# Mutations in a minibinder against a Bacteroides sigma-70 factor

The target was an RNA polymerase sigma-70 factor from Bacteroides.

Target sequence: MNKNQRIENEGQILKLVSEGDSQAFRTLYMHYYDRLFNFAMLFLHSEAASEDVIGDVFFVIWKERSMLTSIPNFHPYIYQAVRNGCLNVLKSGYISKRDDIPDTELQINISTETPLDELSYKELHHAVKQAIISLPERCRIIFKMAKEDEMNHREIAETLNVKLCTVERQLLLAKAKIKEAIKPFLEKI

Starting binder sequence: PPPPLPEILTMEGLHAALLELLRRAKTQSAKRIARAGIFLLDGIDDDDYELIRALAEPVHAYLRSDDEGERERAADRLLEVIRRAL

Predicted starting complex, target first:
Amino acid sequence: MNKNQRIENEGQILKLVSEGDSQAFRTLYMHYYDRLFNFAMLFLHSEAASEDVIGDVFFVIWKERSMLTSIPNFHPYIYQAVRNGCLNVLKSGYISKRDDIPDTELQINISTETPLDELSYKELHHAVKQAIISLPERCRIIFKMAKEDEMNHREIAETLNVKLCTVERQLLLAKAKIKEAIKPFLEKI
Amino acid sequence: PPPPLPEILTMEGLHAALLELLRRAKTQSAKRIARAGIFLLDGIDDDDYELIRALAEPVHAYLRSDDEGERERAADRLLEVIRRAL
């Protein structure tokens, strides 16, 4: 579980970037890139398009770097920028999720910190993974933002431009699906 | 040495404690209970402090115990909490 995956001293790093420090910019880029790529993939289902969106977002961050220290919460800010970039790509018709993306690209990896060394553990892990994949797309995105991107409910609502009650209902659905996946595993104890 | 109970009364601390329980578990029953607990954390609210405490207490008892009978009883209590949460 990665509850503290926000960059240490992020405020100081953002200040250095705002002053033109290219090493600080690289640190910011390396910290966020993989998570933002995985986030963009939830919308675009295309590595090339996701890389393009992230590149454009970081280009704007560097270009407008003098304003970075005035952003009150950078974490939801950068996710919102990526979301907006993804939505613009989808509006343009550049990528169609329905036409060219296999269902297997909808899989979401849940990281575990435990070694995979037993068949029954693999069965539980698979069942939970399939439960998450089976969630409606918005529900799955909201769940991943809460659990993998360490966003609270208000940050998620702000990032996705939805009501707080919508976020809370979708998380409830996701949690119920996970519980249902676990139940059969415990019946054999 | 096992973490003190206040440290595992957070979601992050409870997750780490369940991983430690899984690492130290010597029976398949305890291993299965720990694994179910780890994945249950994805199915509960980060601010459900009563459930987090209910899970944390048997995990802490397991980890501080020097006696296999006490560990088995702690694992059984953990299982009961997990089942009630499902």
């Amino acid at each position: 579980m990665n509850k503290n995956q926000r960059i240490e001293n992020e405020g100081q790093i953002l200040k250095l970037v705002s002053e033109g420090d290219s090493q600080a910019f690289r640190t910011l880029y390396m910290h966020y890139y993989d998570r933002l790529f995985n986030f963009a993939m939830l919308f675009l289902h295309s590595e090339a398009a996701s890389e393009d969106v992230i590149g454009d977002v970081f280009f704007v961050i560097w270009k407008e770097r003098s304003m970075l220290t005035s952003i009150p919460n950078f974490h939801p800010y950068i996710y919102q920028a990526v979301r907006n970039g993804c939505l613009n790509v989808l509006k343009s018709g550049y990528i169609s999720k329905r036409d060219d993306i296999p269902d297997t690209e909808l899989q979401i990896n849940i990281s575990t910190e435990t070694p995979l060394d037993e068949l029954s553990y693999k069965e539980l892990h698979h069942a939970v993974k399939q439960a998450i994949i089976s969630l409606p797309e918005r529900c799955r995105i909201i769940f991943k933002m809460a659990k993998e991107d360490e966003m609270n409910h208000r940050e998620i609502a702000e990032t996705l431009n939805v009501k707080l009650c919508t976020v809370e209902r979708q998380l409830l659905l996701a949690k119920a699906k996970i519980k249902e996946a676990i139940k059969p595993f415990l019946e054999k104890i | 040495p096992p973490p003190p109970l206040p440290e595992i009364l957070t979601m992050e601390g409870l997750h780490a404690a369940l991983l430690e329980l899984l690492r130290r578990a010597k029976t398949q029953s305890a291993k299965r209970i720990a694994r179910a607990g780890i994945f249950l954390l994805d199915g509960i609210d980060d601010d459900d402090y009563e459930l987090i405490r209910a899970l944390a207490e048997p995990v802490h008892a397991y980890l501080r115990s020097d006696d296999e009978g006490e560990r088995e009883r702690a694992a059984d209590r953990l299982l009961e909490v997990i089942r009630r949460a499902l």

All structures and outcomes here came from computer prediction, and none from a laboratory measurement.

1. I38H ranked about the same as the starting design, which served as the template. Ile38, in binder helix 3, had only grazed target Thr114, and histidine found no lasting partner. A hydrogen bond from binder Arg32 to target Ser120 also disappeared. Neither that bond nor the isoleucine seemed to contribute much, and the template stayed as it was.

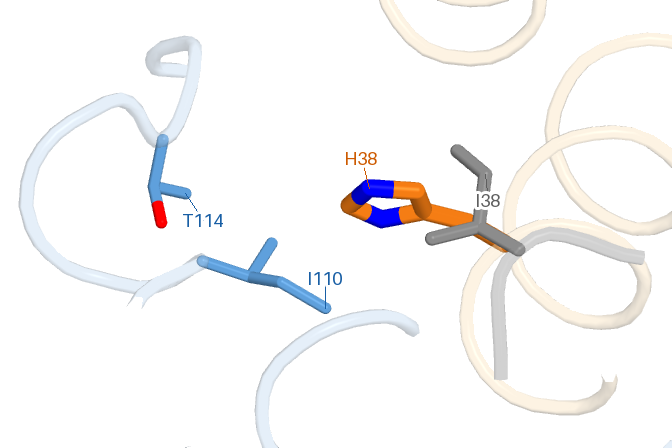
I38H is shown with target Ile110 and Thr114, with the old side chain in gray, the new one in orange and target residues in blue. Only one of the repeated predictions is pictured each time, with dashes for its possible hydrogen bonds; a bond that most other predictions lack is treated as absent in the text.

2. E12L brought a large predicted loss. Glu12, in binder helix 2, had rested against target Lys3, whereas the mutant could not be placed on the target with confidence. The mutation removed a negative charge near a lysine, but with no reliable structure to compare, the contacts did not explain so large a drop. Glu12 was retained.

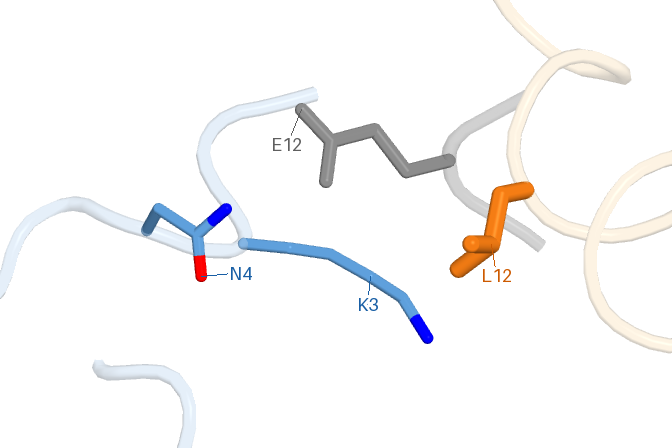
E12L is shown with target Lys3 and Asn4, with the mutant laid onto the template's pose.

3. R32Q left the ranking essentially unchanged. From binder helix 3, Arg32 had hydrogen-bonded to target Ser120 and the backbone of Phe185 while lying against Phe185 and Ile189. The shorter glutamine kept only the Ile189 contact, and binder Arg35 lost its salt bridge to target Glu118. New packing, of binder Ile33 with target Ile189 and binder Leu86 with target Leu186, may have compensated. The mutation was not kept.

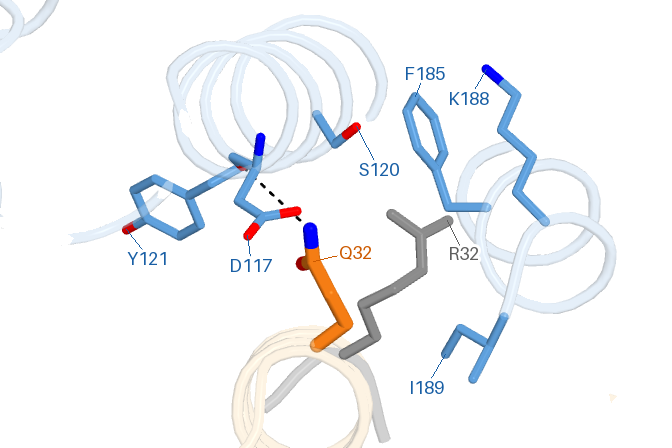
R32Q is shown among target residues including Ser120, Phe185 and Ile189.

4. R35F was predicted to boost binding. Arg35, in binder helix 3, had formed a salt bridge with target Glu118 and leaned on Tyr121. Phenylalanine kept the Tyr121 contact and added target Ser120 and Phe185, which suggested that this aromatic patch suited a ring better than a flexible, charged chain. The gain came even though target Lys147 lost its backbone hydrogen bond with binder Leu41 and its salt bridge with binder Asp46. This mutant became the template.

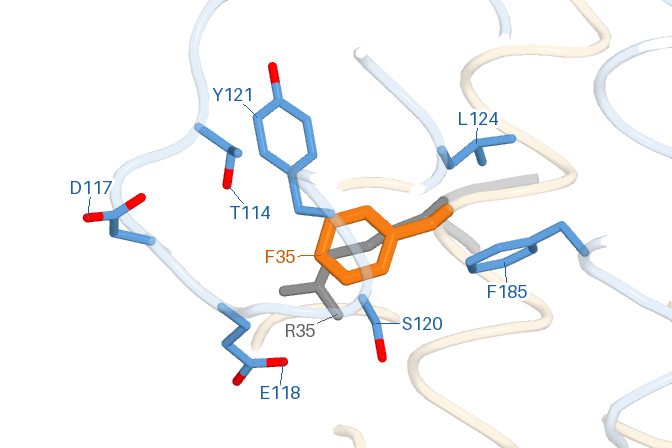
R35F is shown with nearby target residues, among them Glu118, Ser120, Tyr121 and Phe185.

5. L86D ranked far worse. Leu86, the binder's C-terminal residue, had nestled against target Lys179, Ile182 and Lys183, and the mutant yielded no trustworthy bound arrangement. Nearby lysines can make an acid look attractive, but their long hydrocarbon stems also offer a nonpolar surface. A plausible reading was that a short, charged side chain was poorly tolerated against those stems and the isoleucine. The template kept Leu86.

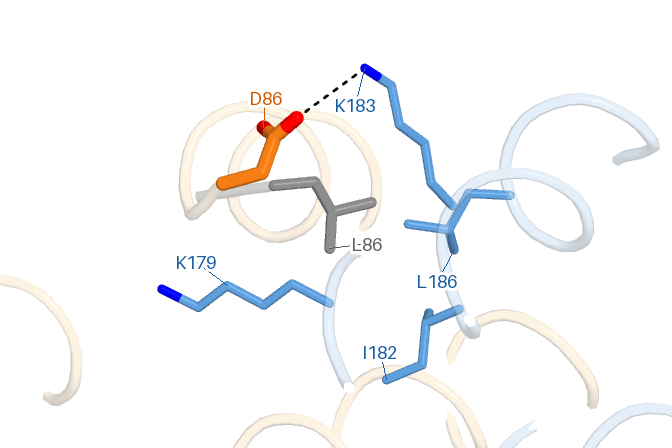
L86D is shown with target Lys179, Ile182, Lys183 and Leu186.

6. L41V made no appreciable difference to the ranking. The side chain of Leu41, in binder helix 3, had only brushed target Lys147, and valine made no persistent contact. The backbone of binder Asp42 gained a hydrogen bond to that lysine, while binder Phe39 lost touch with target Ser111. Little appeared to depend on the leucine's extra length, and the template was unchanged.

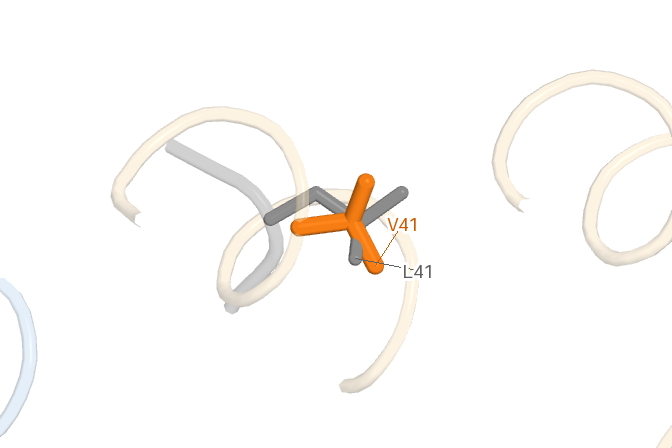
L41V is shown alone, with no target residue close enough to be drawn.

7. Q28Y ranked level with the template. Gln28, in binder helix 3, had been hydrogen-bonded to target Ser120, which tyrosine hardly reached. Elsewhere, binder Lys31 gained a salt bridge to target Asp117, and target Ile110 shifted from binder Phe39 and Asp42 to Phe35 and Ile38. The contacts seemed to have been rearranged with no net benefit, and the mutation was set aside.

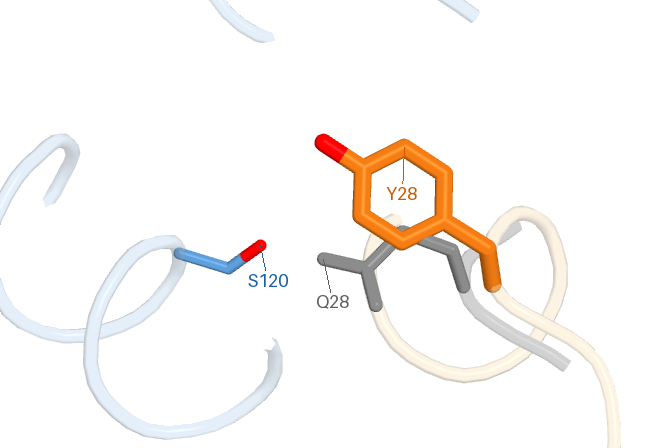
Q28Y is shown beside target Ser120.

8. G43A gave a predicted gain. Gly43, at the end of binder helix 3, had made only glancing contact with target Lys175, Ile178 and Lys179. Alanine settled against all of them, with no contact changes elsewhere. Its methyl group probably filled a small gap, and alanine's greater tendency to form a helix may also have helped. G43A joined R35F in the template.

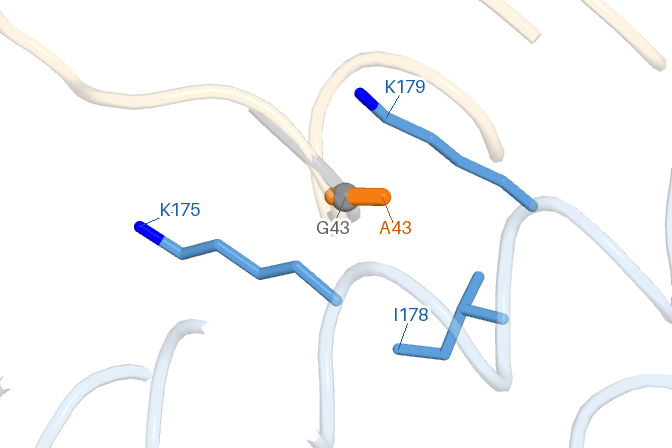
G43A is shown with target Lys175, Ile178 and Lys179.

9. L19V produced neither a predicted gain nor a loss. Leu19, in binder helix 2, had lain against target Thr114, while the shorter valine had no regular partner on the target. That contact was apparently dispensable, a reminder that a residue can touch the target without contributing much. Leucine stayed in the template.

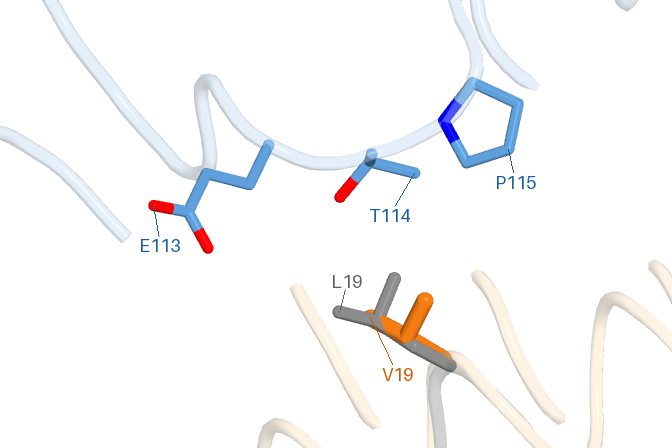
L19V is shown with target Glu113, Thr114 and Pro115.

10. R32V was predicted to diminish binding. Binder Arg32 had contacted target Phe185 and Ile189 and hydrogen-bonded to the Phe185 backbone, whereas valine touched Tyr121 instead. Binder Phe35, one helical turn away, also lost its packing with target Ser120 and Phe185. Since glutamine had been tolerated before Phe35 was introduced, the cost may have come from unsettling that ring more than from losing arginine itself. The mutation was dropped.

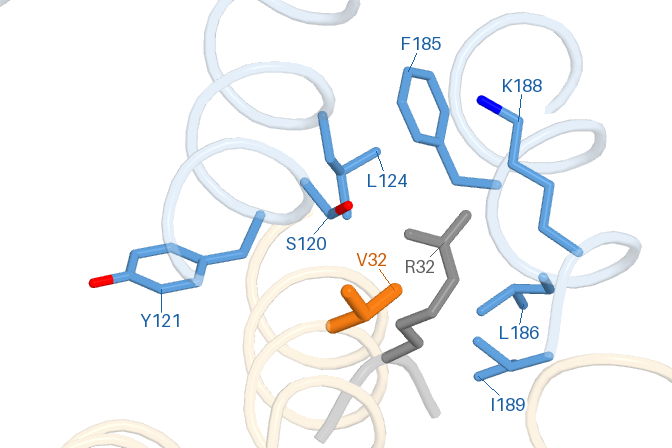
R32V is shown among target residues including Ser120, Tyr121, Phe185 and Ile189.

11. A36V caused a large predicted loss. Ala36, in the middle of binder helix 3, had sat against target Leu186, and valine met Ile182 instead. Binder Arg32 lost its hold on target Phe185, and binder Phe35 parted from target Ser120. New contacts from binder Arg83 and Leu86 to target Leu186 did not rescue the mutant. The branched side chain was probably too bulky for a spot where the helices approached closely, and Ala36 remained.

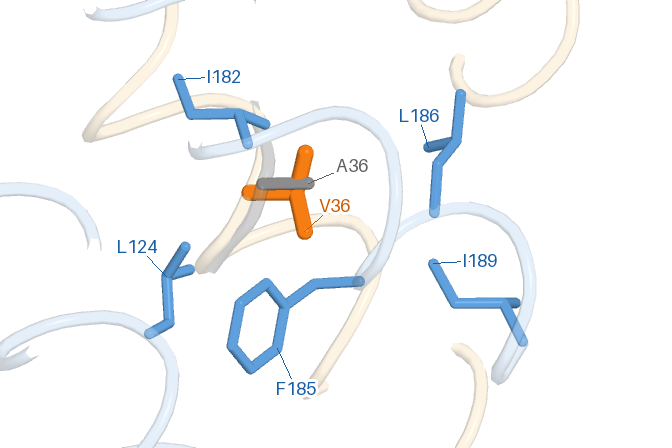
A36V is shown with target Leu124, Ile182, Phe185, Leu186 and Ile189.

12. R32F ranked far worse than the template. Phenylalanine kept the arginine's contacts with target Phe185 and Ile189 and added Ser120, Leu124 and Leu186, but it could not hydrogen-bond to the Phe185 backbone. Binder Ile33 lost target Ile189 and, as with R32V, binder Phe35 lost target Ser120 and Phe185. The new ring appeared to compete for surface that its neighbors already used well. The mutation was not carried forward.

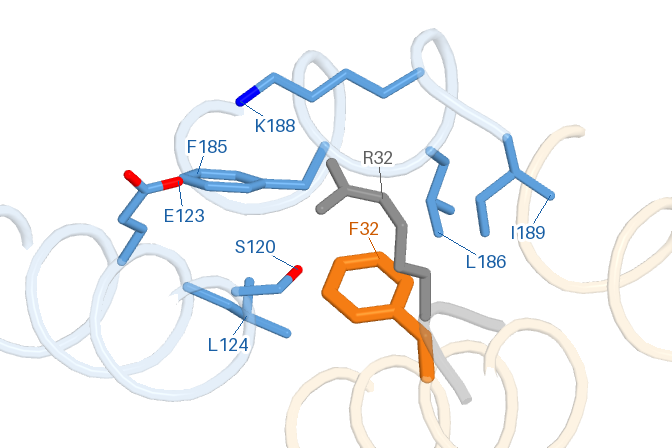
R32F is shown among target residues including Ser120, Leu124, Phe185, Leu186 and Ile189.

13. D42L ranked better. Asp42, in binder helix 3, had touched target Ile110 and hydrogen-bonded to Ser111. Leucine instead lay among target Met1, Ile108 and Ile178, with its backbone hydrogen-bonded to Lys147. Binder Leu19 and Phe35 also picked up target Ile110, and binder Ala36 reached target Phe185. These largely nonpolar surroundings likely favored leucine over a carboxylate, which is costly to remove from water. The template now carried R35F, G43A and D42L.

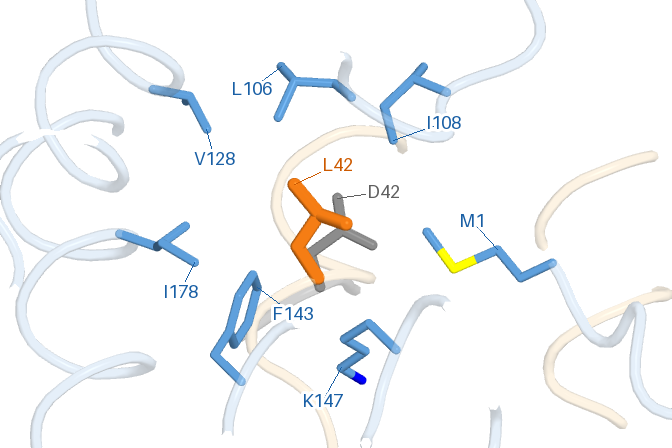
D42L is shown with nearby target residues, among them Met1, Ile108, Lys147 and Ile178.

14. F39G led to a predicted loss. From binder helix 3, Phe39 had reached into a broad, mostly hydrophobic site formed by target Leu106, Ile108, Tyr121, Leu124, His125, Val128 and Ile182. Glycine managed only faint contact with target Ile178 and Ile182. Removing the ring presumably left this site unfilled, and glycine may also have loosened the helix. Phe39 was retained.

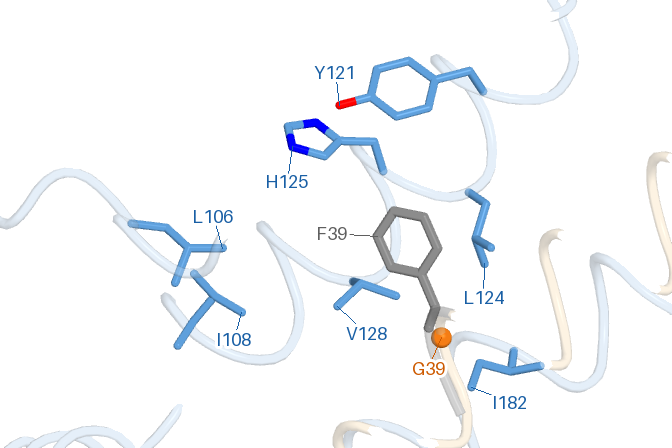
F39G is shown with target Leu106, Ile108, Tyr121, Leu124, His125, Val128 and Ile182.

15. E12W ranked about the same. In this template, binder Glu12 only skimmed target Asn2, and tryptophan formed no stable contact. The glutamate's charge therefore seemed unnecessary, at least here. The contacts did not explain why tryptophan was tolerated when leucine had fared so poorly, although the two were tested on different templates. The mutation was not adopted.

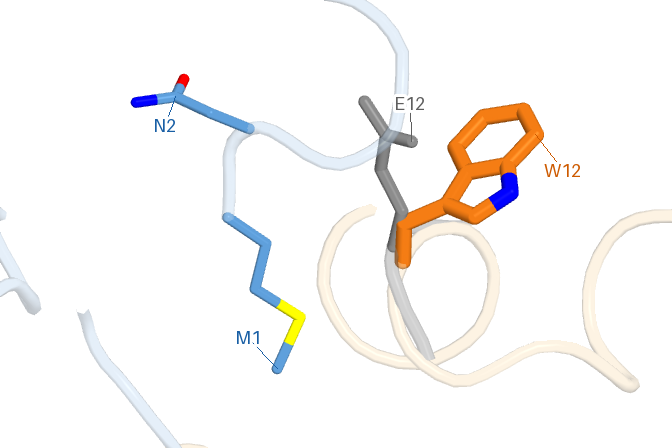
E12W is shown with target Met1 and Asn2.

16. D45E had no clear effect on predicted binding. Asp45, in the loop after binder helix 3, had formed a salt bridge with target Lys175. The longer glutamate preserved it, lay along that lysine and added a hydrogen bond to target His153. Either acid seemed adequate, perhaps because the extra bond had to compete with water and restrain a more flexible side chain. The template kept Asp45.

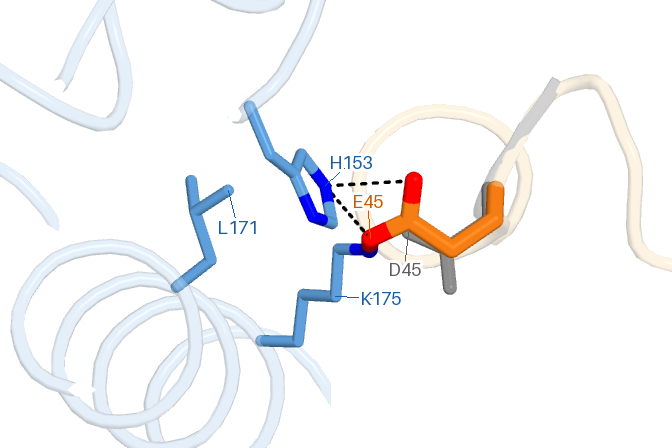
D45E is shown with target His153, Leu171 and Lys175.

17. L86A ranked on a par with the template. Leucine's packing with target Lys179, Ile182 and Lys183 gave way to slight contact with Lys179, Lys183 and Leu186. Binder Arg32 lost its links to target Phe185's backbone and Lys188, but binder Leu40 gained target Ile182 and binder Arg83 settled against target Leu186. This tolerance suggested that L86D had suffered more from adding a charge than from removing leucine. Leu86 stayed.

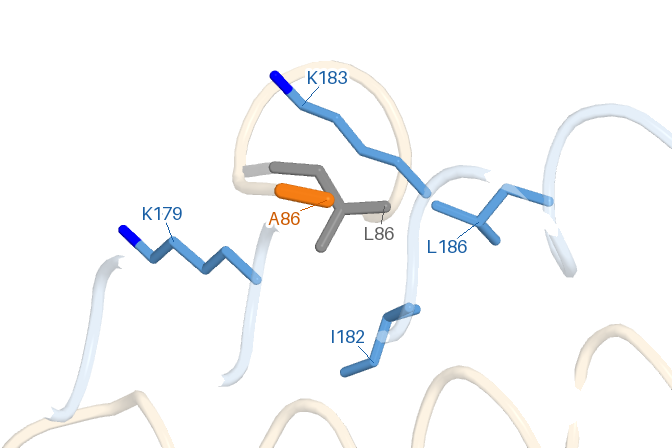
L86A is shown with target Lys179, Ile182, Lys183 and Leu186.

18. R83K was neutral in the ranking. Arg83, in binder helix 5, had donated a hydrogen bond to the backbone of target Leu186. Lysine kept the positive charge but scarcely reached that residue, so the bond appeared to add little. The template was left unchanged.

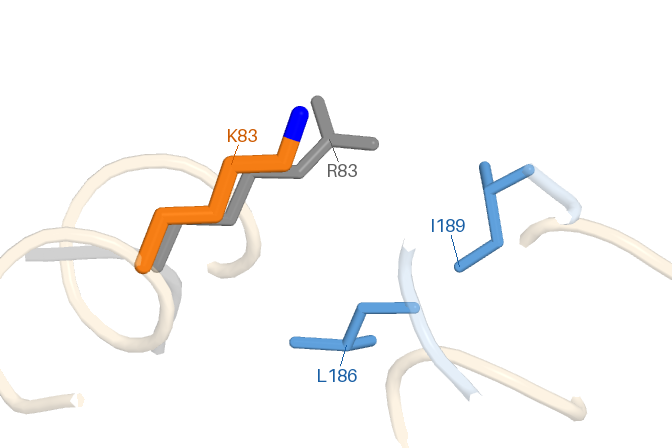
R83K is shown with target Leu186 and Ile189.

The best design overall was mutant 13, which combined R35F, D42L and G43A, all in helix 3. It ranked far better than the starting design, and its interface was predicted with confidence.

Final binder sequence: PPPPLPEILTMEGLHAALLELLRRAKTQSAKRIAFAGIFLLLAIDDDDYELIRALAEPVHAYLRSDDEGERERAADRLLEVIRRAL

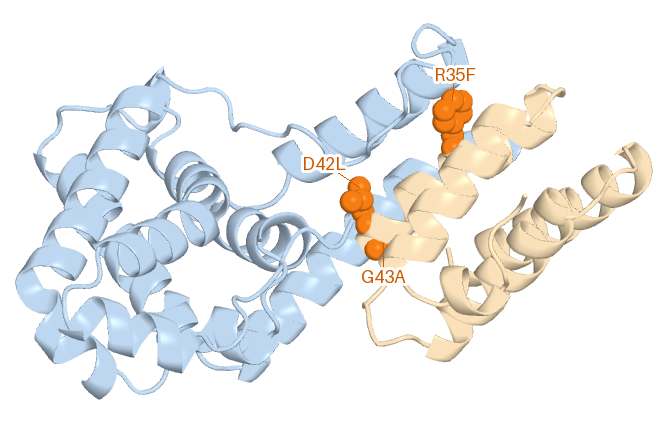
The whole final complex is shown with the target in pale blue, the binder in pale orange and the side chains changed by R35F, D42L and G43A as orange spheres.

For this target, the predictions favored a hydrophobic face on binder helix 3, with each side chain sized to its site. That meant an aromatic ring at position 35 against target Tyr121 and Phe185, another at 39 in the site around target Leu124, Val128 and Ile182, and leucine at 42 against target Ile108 and Ile178. Alanine suited the tighter spots, outranking valine at 36 and glycine at 43.

Around that face, the predictions favored a long polar residue at binder position 32, where arginine left Phe35 its contacts. Either acid at 45 paired with target Lys175, and either leucine or alanine served at 86. The mutations tried at 19, 28, 38, 41 and 83 made little difference. The changes to avoid, by these predictions, were valine or phenylalanine at 32, extra bulk at 36, removal of the side chain at 39, aspartate at 86 and, for reasons that remained unclear, leucine at 12.